# Side chains at a nanobody interface with a MoaD family protein

The target was a MoaD family protein: MIVKVKAFANLRKVFGGEMKVNLKEGAVLKDLLSPVFLPPKAAEAIIDNRSGNIKPSILILKNGRNIRFLGGLLAELEDGDEVSIFPPIGGG

The starting nanobody, numbered sequentially like the target, was: EVQLVESGGGLVQPGRSLTLSCAASGFAFSDAATGWYRQAPGKQRELVAAISSVLIKYADSVKGRFTISRDNAKNSIYLQMNSLRPEDTALYYCAATLLATMKTYWGQGTQVTVSS

Predicted structure:
Amino acid sequence: MIVKVKAFANLRKVFGGEMKVNLKEGAVLKDLLSPVFLPPKAAEAIIDNRSGNIKPSILILKNGRNIRFLGGLLAELEDGDEVSIFPPIGGG
Amino acid sequence: EVQLVESGGGLVQPGRSLTLSCAASGFAFSDAATGWYRQAPGKQRELVAAISSVLIKYADSVKGRFTISRDNAKNSIYLQMNSLRPEDTALYYCAATLLATMKTYWGQGTQVTVSS
């Protein structure tokens, strides 16, 4: 299945542009966002390595819906999904 | 408890091949997303290749030349590096993210030097 990943604002610098990722069926969001699949600065920007959680200041949407309401890192992925990642608001 | 040990680095001529290995203890690679990063002097550490049960990814600079593989029975991952170039010179790190915790662990690195 193909999932599109877009980072916004200053996160574009560490993620690059839009990415299309080919994952096997049954993949969940943490499979896509595992730090080993990310540029190191991108992983550092969004994942708290001590807890393994997405940093609280980072907003992640799947198809426009906040993943906190979709199971967080266990949110299910489907073919054609779009994952959008936004940096902290107000901090710059 | 969790350990990653890289091996297989060395000095090689441009155009030659080299295979890196990474053996894990304290966890099974089948429970992780694992891969290889590299850092050249004066440059940022960059992803080279990574593998999990659902995803394989390569940096654009190594596509078609490098191949990552995983042997769950030996609890090891490998990086086959073909058509090596001087710009591939770097310290290569094995890394693993344990999927249950999303915590990432790093090896100490193995040096690859490509020079005539």

All structures and changes in binding described here were predicted by computation rather than measured.

## The binding loops and target residues 21–37

Trial 1 introduced M102->H into the binder's CDR3 and gave a weaker predicted binder than the reference, the best design so far, which at this point was the starting nanobody. M102 had rested against target K30, G52 and L73. The variant could not be placed reliably on the target, so its contacts were unknown, but a polar imidazole may have suited this site less well than a flexible, nonpolar chain.

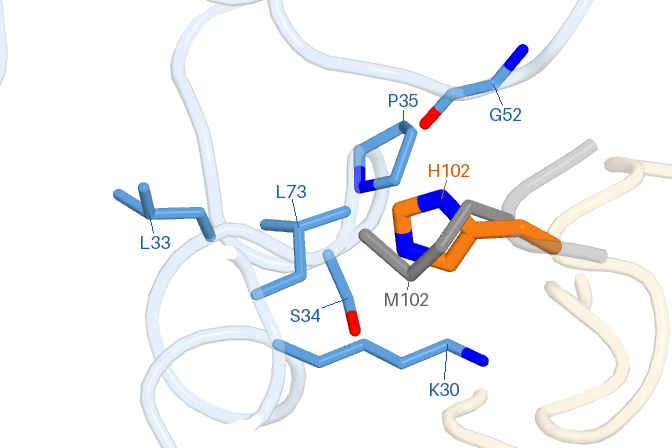
Binder M102->H is shown near target K30, G52 and L73, with the old side chain in gray, the new one in orange and target residues in blue. These views use one predicted model apiece and draw its polar contacts as dashes; the text counts only contacts that most of the models share.

In trial 2, A33->G in CDR1 and V54->T in CDR2 together made for a worse predicted binder. Binder A33 had touched target F37, while V54 had lain against target K24, A27 and D31 and shared a backbone hydrogen bond with K24. No dependable complex emerged for the variant. Both mutations removed nonpolar surface, and either could have been responsible.

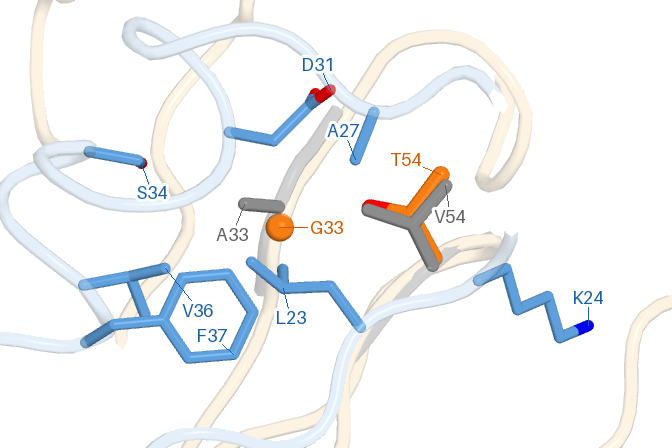
Binder A33->G and V54->T are shown with target K24, A27, D31 and F37.

With the CDR2 mutation L55->N in place in trial 3, predicted binding stayed about level, and the reference was kept. L55 had contacted target V21, L23 and F37. Asparagine retained L23 and F37 but no longer reached V21, and binder T97 lost its contact with target S34. A hydrophobic side chain therefore seemed dispensable at position 55.

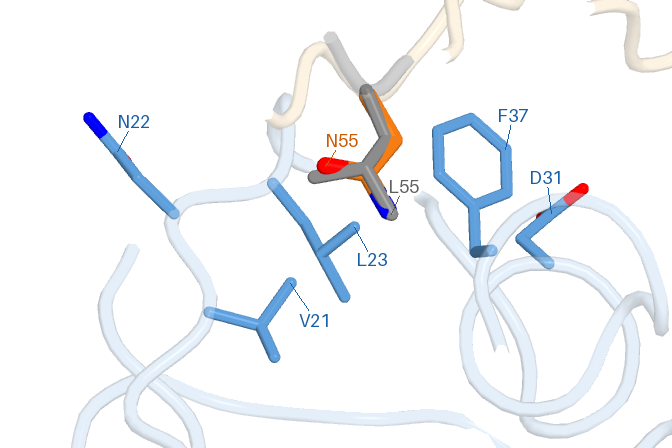
Binder L55->N is shown beside target V21, L23 and F37.

The T97->V variant of trial 4, modelled with the target, appeared to be a weaker binder. In CDR3, T97 had fitted against target S34, P35 and V36 and hydrogen-bonded to the V36 backbone. Valine, similar in shape but lacking the hydroxyl, kept only the P35 contact. The binder's framework residue Y37 also lost its hydrogen bonds to the backbone of target P35 and V36, suggesting that the threonine helped align this whole target segment.

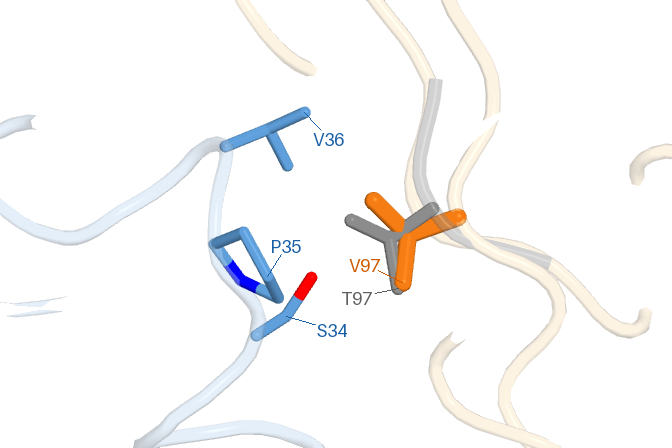
Binder T97->V is shown against target S34, P35 and V36.

For I51->L in CDR2, tested in trial 5, the predicted effect was neutral, and isoleucine stayed. Both isomers only grazed target F37, so moving the branch point changed little at the interface.

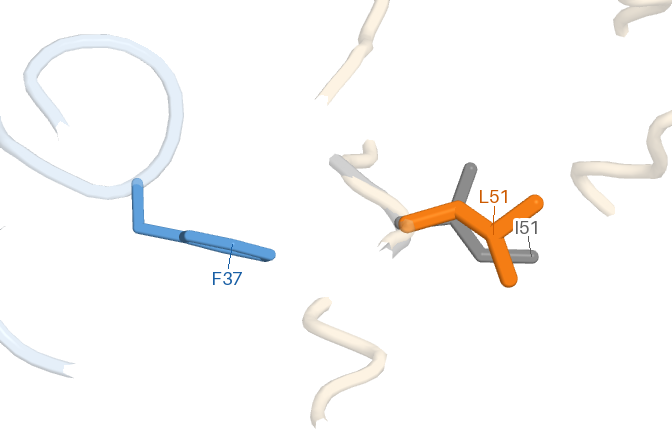
Binder I51->L is shown with target F37.

With T34->F in CDR1 and A95->R in CDR3 installed in trial 6, the binder was predicted to be inferior. Position 34 remained at the fringe of target V36, whereas R95 made firmer contact with V36 than alanine had, and binder T104 settled against target P35. However, binder A33, Y37 and T97 lost their packing against target F37, V36 and S34, respectively. The added bulk may have displaced established contacts, although neither mutation was tested alone.

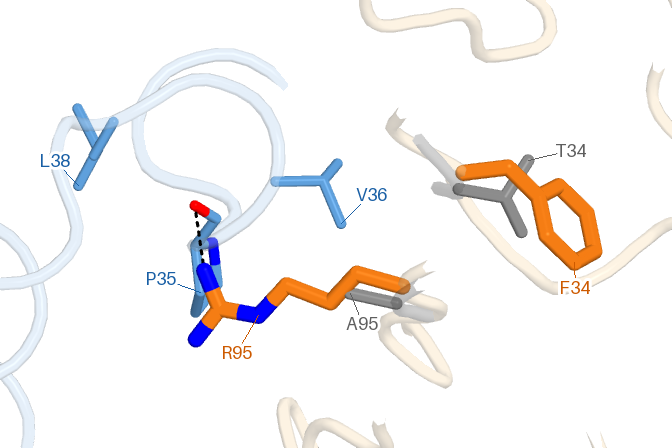
Binder T34->F and A95->R are shown near target P35, V36 and L38.

Trial 7 placed A50->M in CDR2 and gave a far weaker predicted binder than the reference. The alanine methyl group had sat against target V36 and F37, and the variant had no trustworthy binding geometry. Where so short a side chain already reached the target, there was probably no room for methionine.

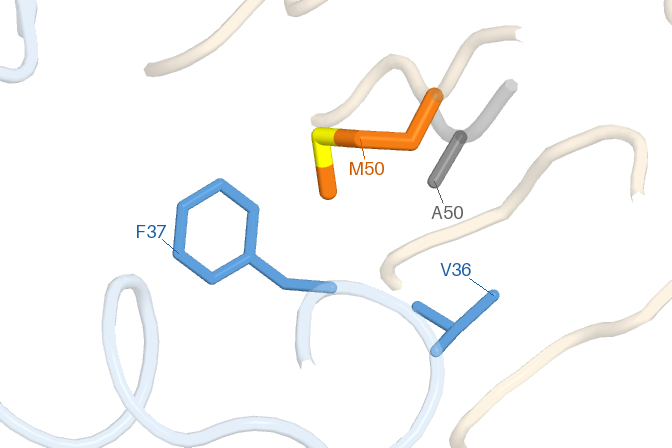
Binder A50->M is shown beside target V36 and F37.

In trial 8, V54->D in CDR2 and T104->S in CDR3 made for a much worse predicted binder. The new complex was too uncertain to interpret. In the reference, T104 had only brushed target P35 and N49, whereas V54 had packed against target K24, A27 and D31. Aspartate would have replaced nonpolar surface with a negative charge near D31, a plausible penalty that this pair alone could not establish.

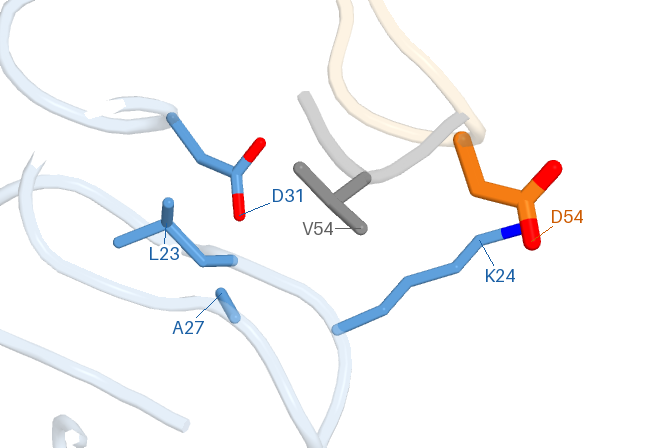
Binder V54->D is overlaid on the reference pose, near target K24, A27 and D31.

## The CDR3 contact patch and the edge of CDR2

With I51->M and M102->F in place in trial 9, predicted binding rose, and the double mutant became the reference. Binder M51, like isoleucine, scarcely reached target F37. F102 preserved the contacts with target K30, G52 and L73 and added S34, P35 and I47. The broad aromatic ring offered the likelier explanation, though a contribution from M51 could not be excluded.

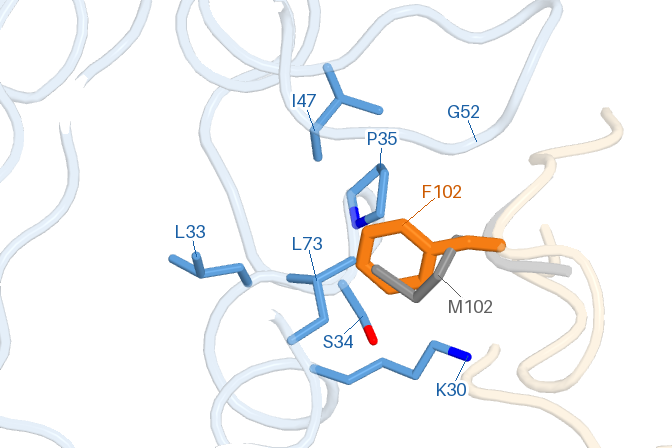
Binder M102->F is shown among target K30, S34, P35, I47, G52 and L73.

The M51->Y variant of trial 10 appeared to bind more weakly in the modelled complex. Tyrosine made no more contact with target F37 than methionine had, while binder Y37 lost its hydrogen bond to the backbone of target L38. The large ring may have acted indirectly, by shifting nearby parts of the nanobody.

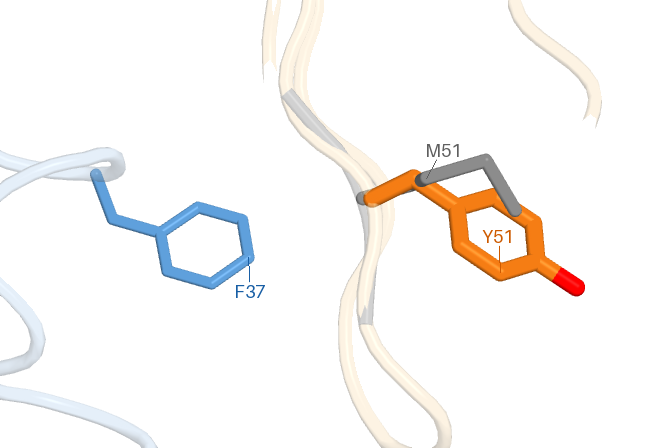
Binder M51->Y is shown with target F37.

For F102->L in trial 11, the prediction was unfavorable, so phenylalanine was retained. Leucine still met target K30, S34 and G52 but gave up P35, I47 and L73. Binder K103 also lost its hydrogen bond to the backbone of target R50, although T97 gained packing against target V36. Hydrophobicity alone seemed insufficient at position 102, where the side chain also had to span the patch.

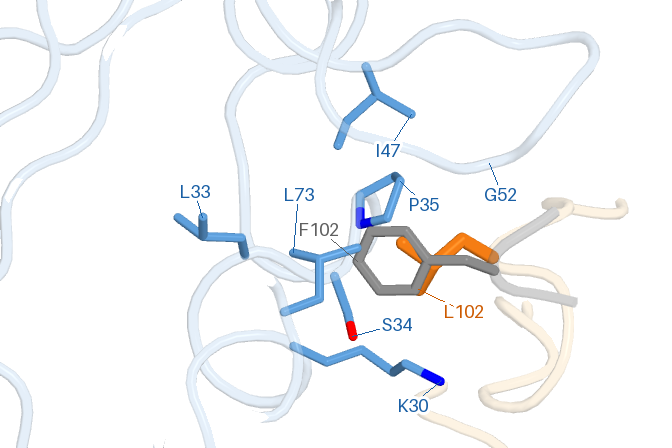
Binder F102->L is shown among target K30, S34, P35, I47, G52 and L73.

## CDR2 around target F37

With M51->L and S52->F installed in trial 12, the binder was predicted to be far inferior. It could not be positioned with confidence. M51 had been peripheral, but the small S52 had lain directly against target F37. Since leucine had been tolerated at position 51 in trial 5, crowding by the new ring at position 52 was the more probable cause.

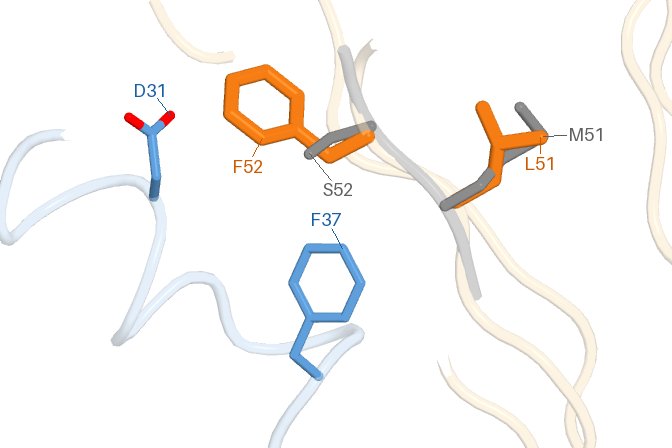
Binder M51->L and S52->F are overlaid on the reference pose, near target D31 and F37.

Trial 13 introduced L55->R and gave a stronger predicted binder, which became the reference. Arginine kept the contacts with target V21, L23 and F37 and added hydrogen bonds to the backbone of target D31 and L32. Its aliphatic stem apparently stood in for leucine while its guanidinium group reached backbone carbonyls, bonds that the shorter asparagine of trial 3 had not made.

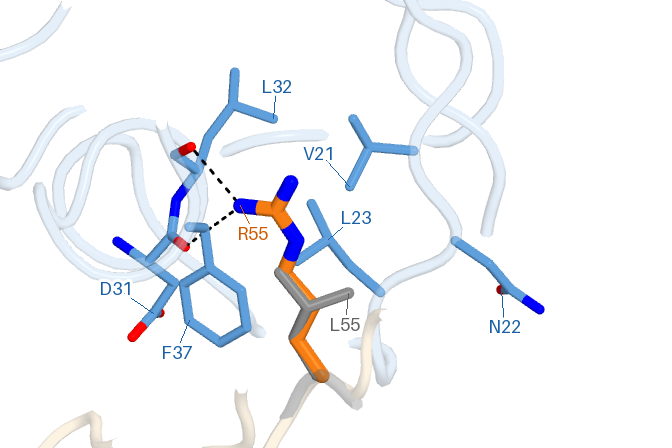
Binder L55->R is shown with target V21, L23, D31, L32 and F37.

## CDR1 and the flanks of the interface

In trial 14, F29->V in CDR1 made for a better predicted binder and was carried into the reference. Neither residue made persistent contact with the target, so the contacts did not explain the gain.

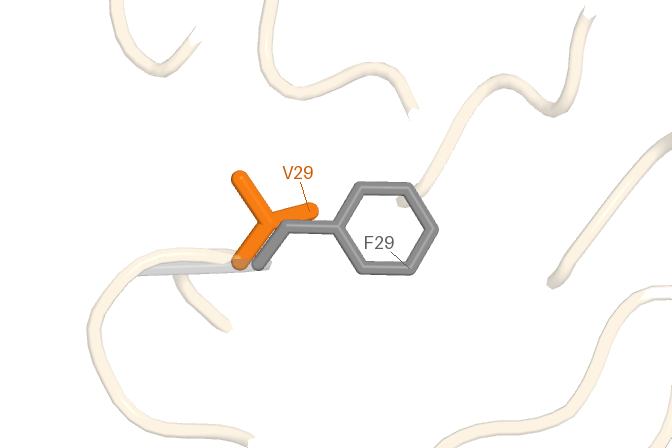
Binder F29->V is shown with no target residue close enough to be drawn.

With R55->Q in CDR2 and L99->G in CDR3 in place in trial 15, predicted binding fell sharply. Glutamine kept target L23 and F37 but lost V21 and the hydrogen bonds to D31 and L32. Glycine preserved the backbone hydrogen bond to target K30 but not leucine's packing against it.

Elsewhere, binder T101 and F102 gained contacts with target G52, and F102 reached target I54. Meanwhile binder A33 parted from target F37, and binder Y37 lost its bonds to target V36 and L38. The nanobody seemed to have shifted toward its CDR3 side, but the loss could not be assigned to either mutation alone.

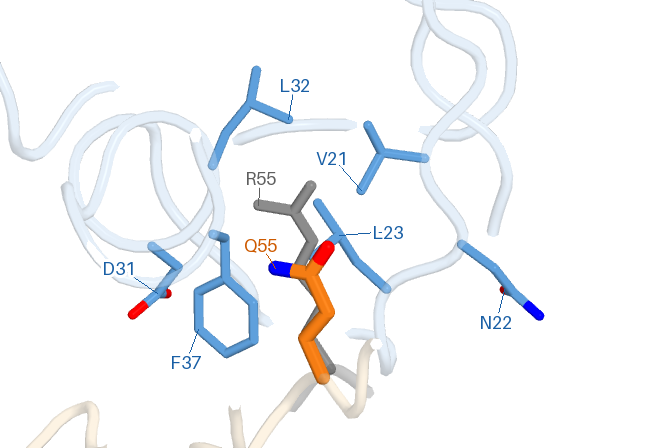
Binder R55->Q is shown with target V21, L23, D31, L32 and F37.

The T104->S variant of trial 16 appeared no different as a binder when modelled, and the reference stood. Both residues hydrogen-bonded to target N49 through their own backbone, which needed no methyl group. Although the background had changed, this result pointed to V54->D as the main liability in trial 8.

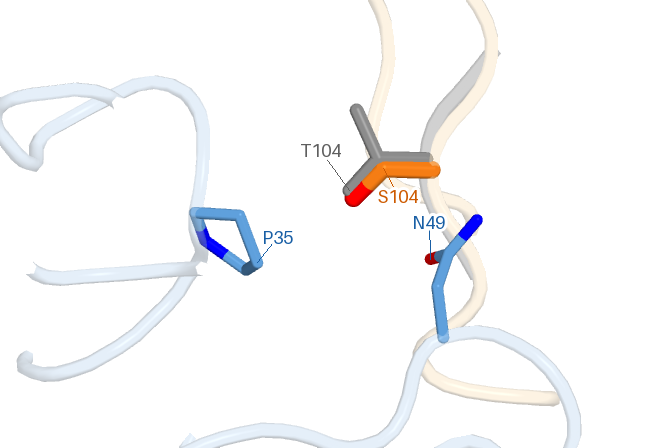
Binder T104->S is shown near target P35 and N49.

## The interface as a whole

The best design came from trial 14. It carried F29->V, I51->M, L55->R and M102->F and was predicted to bind far better than the starting nanobody.

Its sequence was: EVQLVESGGGLVQPGRSLTLSCAASGFAVSDAATGWYRQAPGKQRELVAAMSSVRIKYADSVKGRFTISRDNAKNSIYLQMNSLRPEDTALYYCAATLLATFKTYWGQGTQVTVSS

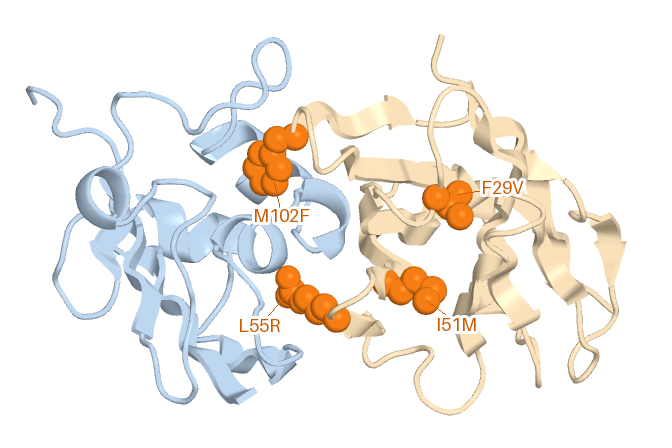
The final complex is shown with the target in pale blue, the binder in pale orange and the side chains that differ from the start as orange spheres.

The predictions favored a close fit around target P35 to L38. Small binder residues at positions 33, 50 and 52 accommodated target F37, while binder Y37, T97 and K57 hydrogen-bonded to the backbone of that segment. On one flank, the preferred residues were a nonpolar V54 and a long hydrogen-bond donor, arginine, at position 55. On the other, a broad nonpolar ring at position 102 covered target K30, P35, I47 and L73, alongside binder L99 and K103. Valine was also favored at binder position 29, for no evident reason.

The changes to avoid, by these predictions, were added bulk at binder position 50, tyrosine at 51, loss of the hydroxyl at 97, and histidine or leucine at 102. Paired mutations also argued, less conclusively, against a large residue at 52, a negative charge at 54, enlarging 34 and 95 together, and shortening 55 and 99 together.